# Reshaping a nanobody's interface with thioredoxin

The target was thioredoxin from Alteromonadaceae: METELKGILSNGHEYPEQVVMLWFTASWCGPCKQLAPIINLLEQAHKDSLRIIKVDADEEHGLAQMLGVRAVPTLILMDRTKRLDTHVGLSNYGELNKWVSYHLN

The starting nanobody, numbered sequentially along its chain, was: QLQLVESGGGLVQAGGSLRLSCTASGSTFSMGWFRQGPGKEREFVAVIIWSDGRTYYVDSVKGRFTISRDNAKNTLYLQMNSLKSEDTAVYYCAALASVLAGDLYWGKGTRVTVSS

Co-folded model of the target and the binder:
């Protein structure tokens, strides 16, 4: 069975110069639920330069581990083949927007 | 397709050491080790991110196992020290070739048996 992430990442060539955010989450994770509306705001604020891919850490357990993800929520910013930065845990929109904006410029 | 070839498994006395190797046929984003003990599910052991050398370990092996790499040879190592009977497992090399592709590749495994 192909993982949902594999299909999504294979199709990511549609936006070759966009930064990709991998958003590791799980259904049992309370802080992940609190982060969801903030992610929606980030997506709207950066819709032309940032693509956000939600990753279920339980369904993609092996992939999460191979990316060094040990907790949810975790956000990884990627530039095609290169990890730009990682943010672990819940944060507010202002802090996350500054973080994302730094890597998009 | 990325190919992974493991070696270095064997029988060892508790308290002893082994070094596992895994050679990849091409470039990877990360490489790591998983293991599957008798009657258990495959579990994460350690990973190294190829570009910057960051490493992560499962808690049960911290301080005893060291993951490392040789960039020139595309070869991953796992130095296993102070081995315990609970470390008995088939050890699998794993690789993430590209984050964009999302594909995980697996070796066929190398058996480690720790006797008391």
């Amino acid at each position: 069975m192909e993982t949902e992430l594999k299909g999504i990442l294979s199709n990511g060539h549609e936006y070759p110069e966009q930064v990709v955010m991998l958003w590791f989450t799980a259904s049992w994770c309370g802080p992940c639920k609190q982060l969801a509306p903030i992610i929606n705001l980030l997506e709207q604020a950066h819709k032309d330069s940032l693509r956000i891919i939600k990753v279920d850490a339980d369904e993609e357990h092996g992939l999460a581990q191979m990316l060094g993800v040990r907790a949810v929520p975790t956000l990884i910013l990627m530039d095609r083949t290169k990890r730009l930065d990682t943010h672990v845990g819940l944060s507010n929109y202002g802090e996350l927007n500054k973080w994302v904006s730094y890597h998009l410029n | 397709q990325l190919q992974l070839v493991e070696s270095g498994g064997g029988l060892v006395q508790a308290g002893g050491s082994l070094r596992l190797s895994c050679t990849a046929s091409g470039s990877t984003f990360s490489m790591g080790w998983f293991r599957q003990g008798p009657g258990k599910e495959r579990e994460f052991v350690a990973v190294i991110i190829w570009s910057d050398g960051r490493t992560y370990y499962v808690d049960s092996v911290k301080g005893r196992f060291t993951i490392s790499r040789d960039n020139a040879k595309n070869t991953l190592y796992l130095q296993m020290n102070s081995l315990k009977s609970e470390d008995t497992a088939v050890y699998y090399c794993a690789a993430l070739a590209s984050v964009l592709a999302g594909d995980l590749y697996w070796g066929k495994g190398t058996r480690v048996t720790v006797s008391s």

Every structure and binding effect described here was computed, not measured.

## The CDR3 loop and the target's helices

The first mutant combined the binder changes A94Y and L100W, and was predicted to grip the target more loosely than the running best, then the starting design. A94, at the base of CDR3, had rested against target M66, and L100 against target R80. The mutant could not be placed reliably, so its contacts were unknown. Either large ring may have crowded the interface.

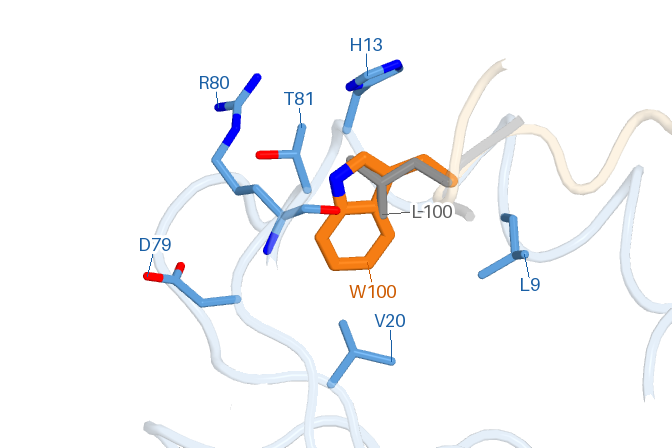
L100W overlaid on the earlier pose near target L9, V20 and R80, with the old side chain gray, the new one orange and target residues blue. The close-ups each come from a single predicted structure, whose polar contacts are dashed; some don't hold up in repeat predictions, and the text doesn't count them.

Under L100G and D103A, predicted affinity went down. Binder L100 had met target R80, while binder D103 had formed a salt bridge with target K6. No dependable pose emerged. Removing a hydrophobic side chain and removing a paired charge could each have been costly, and this mutant did not separate them.

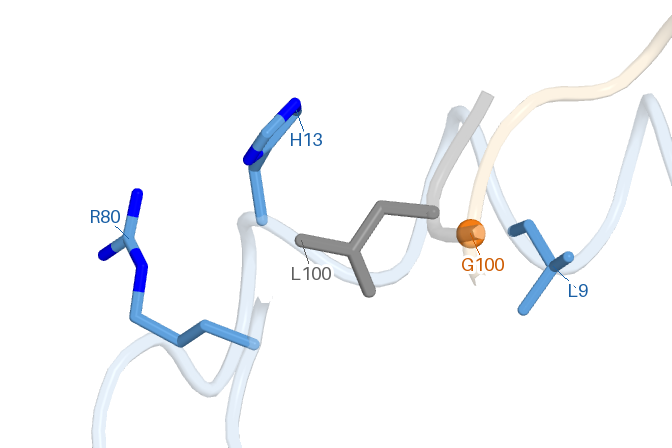
L100G overlaid on the earlier pose, with target L9, H13 and R80.

Given L104T, the mutant was expected to fall short of the running best in binding. Binder L104 had lain against G62 and M66 on a target helix. The new binding arrangement was uncertain, but threonine, being shorter and more polar, probably covered that surface less well.

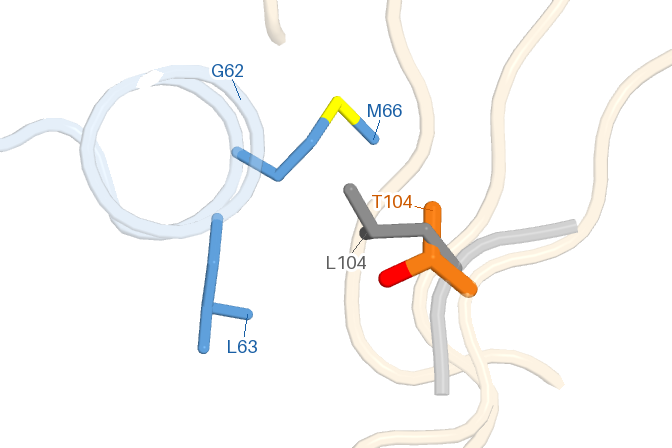
L104T overlaid on the earlier pose, with target G62, L63 and M66.

Once V99L and G102A were made, binding was expected to decrease. Binder V99 had touched M78 on a target strand, and binder G102 had only grazed target L63. Each change added just one carbon, yet the model found no convincing placement, leaving the cause unexplained.

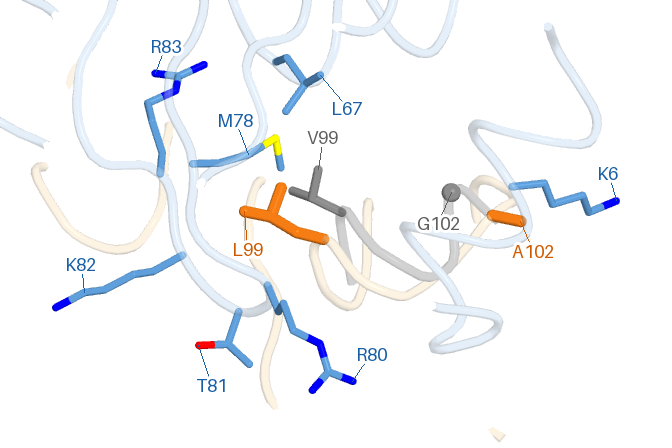
V99L and G102A, with target residues including K6, L67 and M78.

By the model's reckoning, the L96F mutant was a weaker binder than the running best. Binder L96 had nestled against L63 and L67 of the target helix, leucine against leucines. There was no trustworthy pose to inspect, though a broad, rigid ring may have fitted that space poorly.

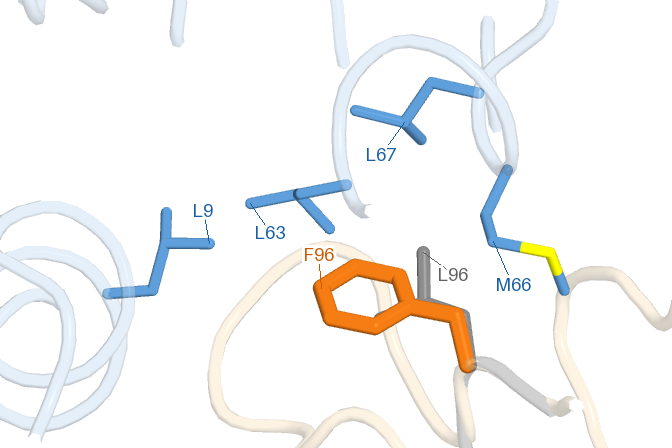
L96F overlaid on the earlier pose, with target L9, L63, M66 and L67.

## CDR2 and the target's arginines

For I49R with R54S, the affinity prediction was a decline from the running best, still the starting design. In CDR2, I49 had lightly brushed target M66, L67 and R83, and binder R54 had held its positive charge near that same R83. The mutant's position remained unresolved. One reading is that serine relieved a repulsion while the new arginine brought bulk and positive charge back to the area.

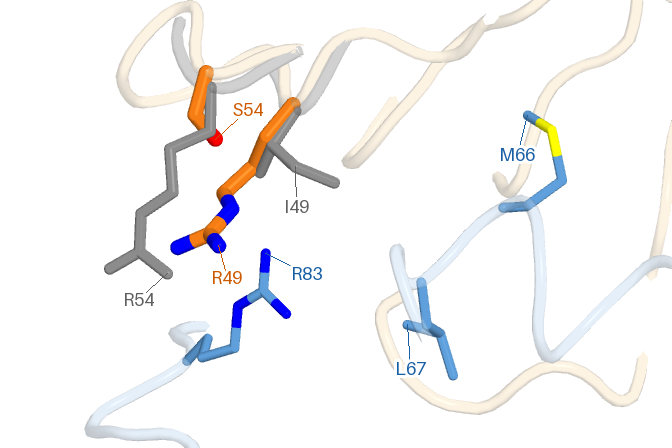
I49R and R54S overlaid on the earlier pose, with target M66, L67 and R83.

Once R54Q was made, the binder was predicted to grip the target more tightly than the running best did. Where two arginines had faced each other, a neutral glutamine now made faint contact with target R83, and the pose shifted. With so little direct contact, relief of charge repulsion was the likeliest explanation. R54Q was carried forward.

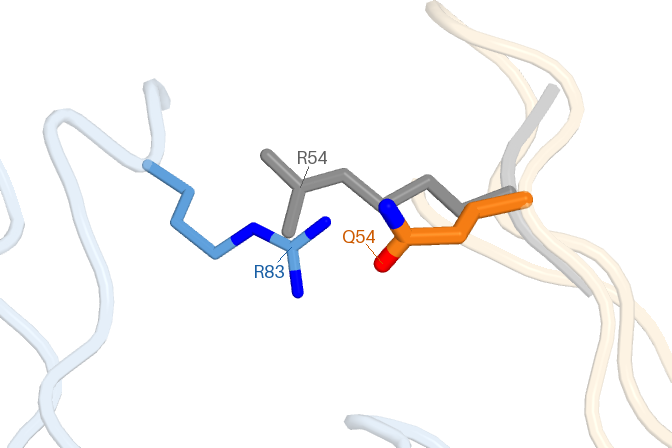
R54Q beside target R83.

Under Y56T and G102N, predicted affinity went up. Binder Y56, at the edge of CDR2, had leaned on target loop residues G68 and R70, whereas threonine touched only R70. In CDR3, G102 had lacked a steady partner, but asparagine reached target L5 and hydrogen-bonded to target E60, a natural pairing of amide and carboxylate. Binder I49 also settled against target R83. The new hydrogen bond plausibly helped, although this mutant could not divide the credit. Both changes joined R54Q in the running best.

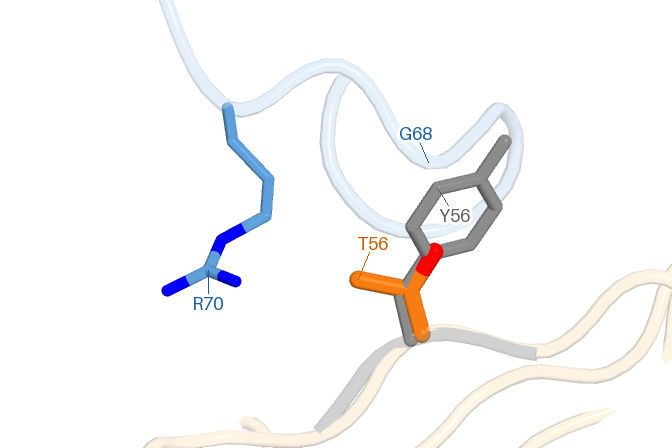
Y56T beside target G68 and R70.

Given F29N and D52S, the mutant was expected to fall far short of the running best in binding. F29, in CDR1, had pressed against target L67 and R83, while asparagine offered only a hydrogen bond to the backbone of target T81. Binder D52 had by now formed a salt bridge with target R83, and serine kept no stable contact. The hydrogen bond from binder Q54 to target R83 vanished too. The new polar contact apparently could not replace both an aromatic surface and a charge pair.

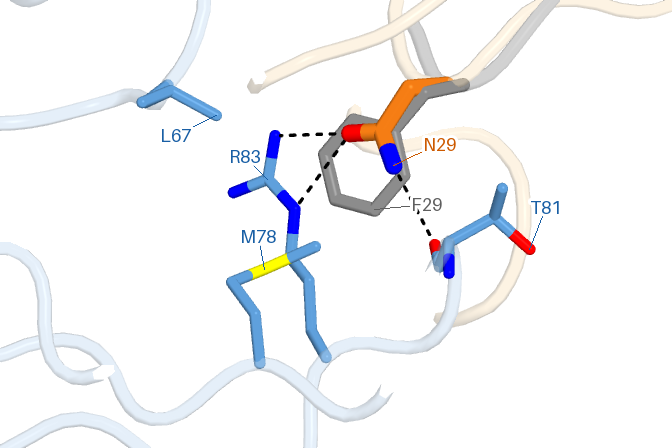
F29N with target L67, M78, T81 and R83.

## The hydrophobic patch and its rim

With Q54Y and L100F in place, binding was expected to increase relative to the running best. Binder Y54 traded glutamine's hydrogen bond for close packing against target R83, whose flat charged group suits an aromatic neighbor. Binder L100 had been touching target L9 and V20, and phenylalanine kept both while reaching target Y15, probably filling this hydrophobic patch more fully.

Elsewhere, binder F29 exchanged target R83 for M78 and T81, and target R70 gained contact with binder F44 while losing its salt bridge to binder D59. Either change could have driven the gain, and both were carried forward.

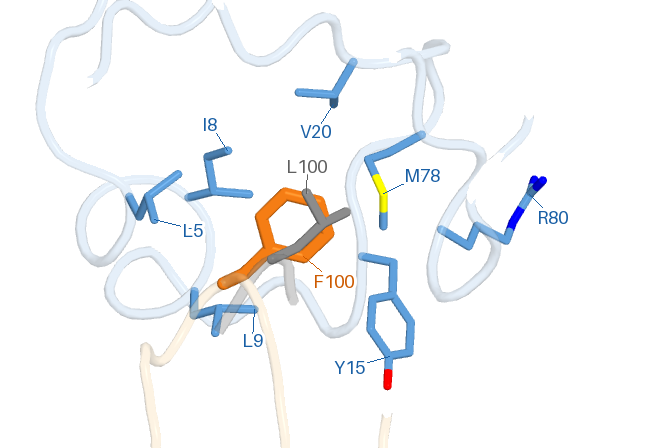
L100F among target residues including L9, Y15 and V20.

By the model's reckoning, L96F, now made on this running best, gave a much weaker binder. Leucine had contacted target L63, M66 and L67, but phenylalanine lost L67. Binder F100 gained a backbone-to-backbone hydrogen bond with target S10 and contact with target R80, which did not rescue the design. The same change had thus fared poorly in two backgrounds, suggesting that this site needed leucine's shape as well as its hydrophobicity.

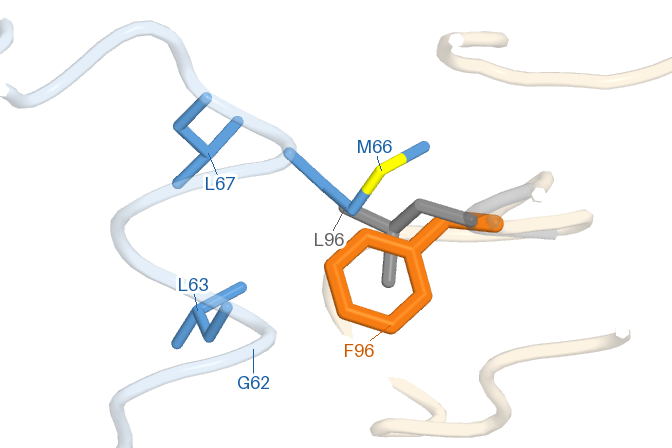
L96F with target G62, L63, M66 and L67.

For D52W with A94V, the affinity prediction was a steep decline. Tryptophan gave up the salt bridge to target R83, instead lying against target I76, M78 and R83 and hydrogen-bonding to the T81 backbone. Valine touched target M66 as alanine had. Binder Y54 and V99 gained contacts with target G68 and T81, respectively, but binder F29 lost target M78 and T81, and binder F44 lost target R70. The missing charge pair, displacement of F29 or crowding by valine may have outweighed all the added contact.

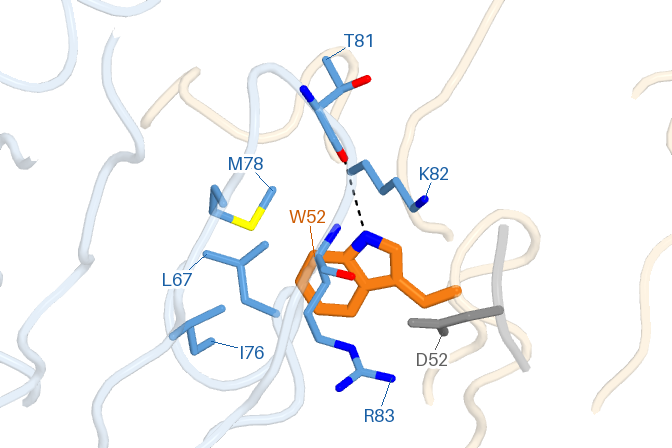
D52W with target residues including I76, M78, T81 and R83.

## The target's loop and strand opposite CDR2

Once T56Y was made, the binder was predicted to hold the target more loosely than the running best did. Threonine had by this stage been touching both G68 and R70 in the target loop, and the restored tyrosine kept only R70. This reversal isolated one half of the earlier Y56T and G102N pair. It indicated that threonine helped in its own right in this background, perhaps by letting the loop sit closer.

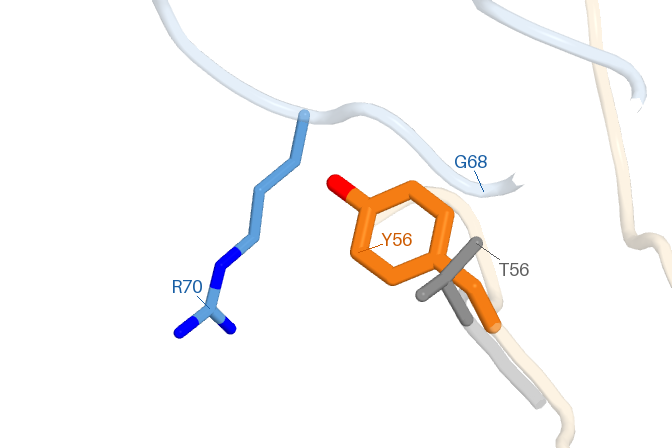
T56Y beside target G68 and R70.

Under Y54P, modelled affinity went down sharply. Tyrosine had lain against R83 on a target strand, which proline scarcely reached. Binder F44 lost target R70 and binder T56 lost target G68, although binder D59 regained its salt bridge to R70. Besides removing the aromatic surface, proline restricts the backbone, so it may have distorted CDR2.

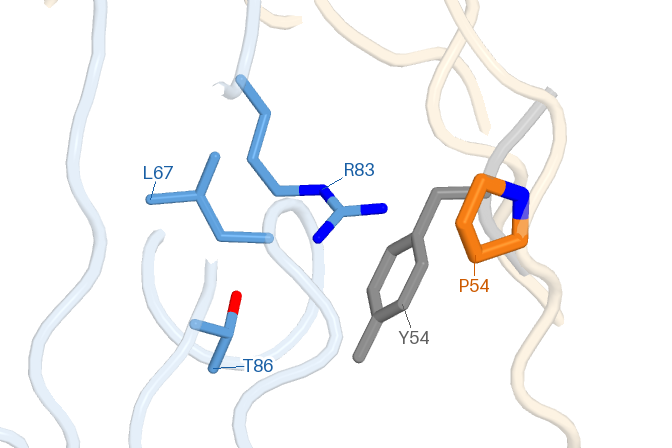
Y54P with target L67, R83 and T86.

## Around the central helix

Given S30Y and S98W, the mutant was expected to bind far less well than the running best. Binder S30, in CDR1, had touched target M66 and hydrogen-bonded to its backbone, while S98, in CDR3, had only skimmed target L9. The model could not settle on a pose. Tyrosine was unlikely to reproduce serine's short-range bond, but the bulk of tryptophan could also have been responsible.

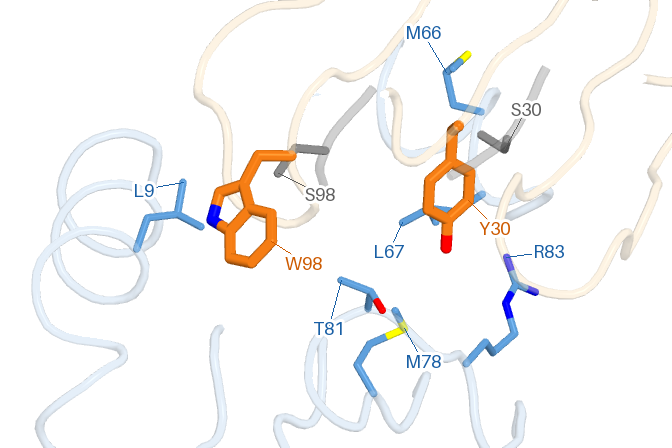
S30Y and S98W with target residues including L9, M66 and L67.

Once I49V and D52N were introduced, binding was expected to decrease greatly. Binder I49 had rested on target L67, whereas valine merely grazed target Q65 in a different pose. Binder N52 had no lasting contact in place of the salt bridge to target R83. Asparagine is nearly aspartate's shape without its charge, which pointed to the charge mattering, although the shorter side chain at 49 may have contributed.

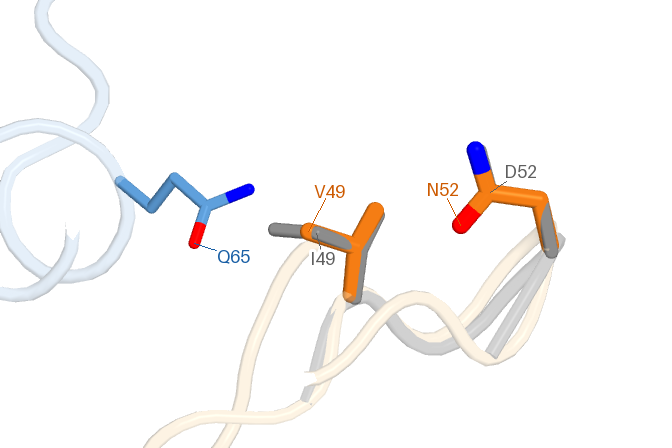
I49V and D52N with target Q65, the old binder overlaid on the new pose.

By the model's reckoning, the mutant carrying F100M and N102F was a weaker binder than the running best. Methionine kept target L9 but lost target Y15 and V20. Binder N102 had hydrogen-bonded to target E60 and touched target L63, while phenylalanine kept L63 and added target L5 but could not form the bond. Thinner coverage of the hydrophobic patch and loss of the polar pairing were both plausible causes.

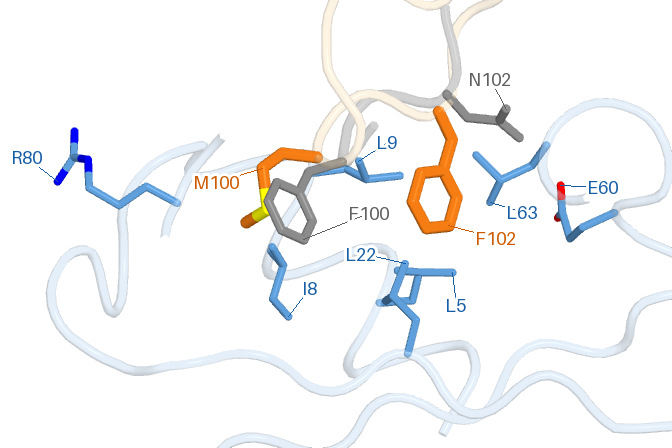
F100M and N102F with target residues including L5, L9, E60 and L63.

For D52Y with A95W, the affinity prediction was a large decline from the running best. The binder adopted a different pose, in which position 52 had left target R83. Tyrosine instead lay against target L9, S10 and G12, hydrogen-bonded to the L9 and S10 backbones, and bonded through its own backbone to target K82. Binder position 95 made only marginal contact with target M66 before and after. The new contacts probably reflected a poorer arrangement, brought on by the lost charge, the added bulk or both.

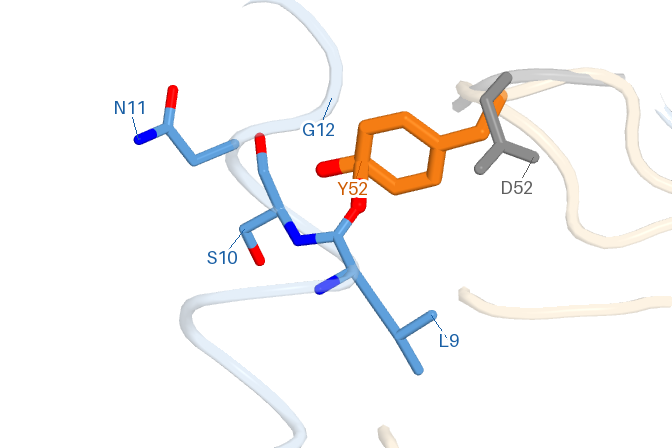
D52Y with target L9, S10, N11 and G12, the old binder overlaid on the new pose.

## The whole interface

The best design overall carried R54Y, Y56T, L100F and G102N, having reached Y54 by way of glutamine. It was predicted to bind far better than the starting nanobody, and its interface was modelled with moderate confidence.

Its sequence was: QLQLVESGGGLVQAGGSLRLSCTASGSTFSMGWFRQGPGKEREFVAVIIWSDGYTTYVDSVKGRFTISRDNAKNTLYLQMNSLKSEDTAVYYCAALASVFANDLYWGKGTRVTVSS

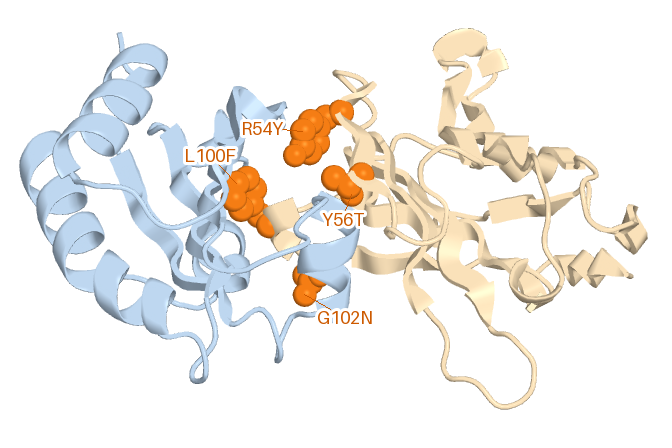
The whole final complex, with the target pale blue, the binder pale orange and the side chains that differ from the start as orange spheres.

The predictions favored a close, largely hydrophobic fit around the target helix bearing L63, M66 and L67. Binder S30, F34, V47, A94, L96 and L104 surrounded M66, while binder F29, I49 and V99 helped cover L67. Single changes supported leucine over phenylalanine at binder position 96 and over threonine at 104. Paired changes suggested, less firmly, phenylalanine at 100 for target L9, Y15 and V20, and asparagine at 102 for target E60.

Around target R83, the predictions favored a negative charge at binder position 52 and an uncharged side chain at 54, with tyrosine in the best design. Every mutant that replaced D52 fared far worse, though each also carried another change. At binder position 56, compact threonine suited the target's G68 and R70 better than tyrosine did.

The predictions argued against positive charge near target R83, against proline at binder position 54 and, on the evidence of paired changes only, against extra bulk at the small binder positions 30, 94 and 95 beside target M66. They favored extending the interface while keeping the fit on the helix and the salt bridge to target R83 intact.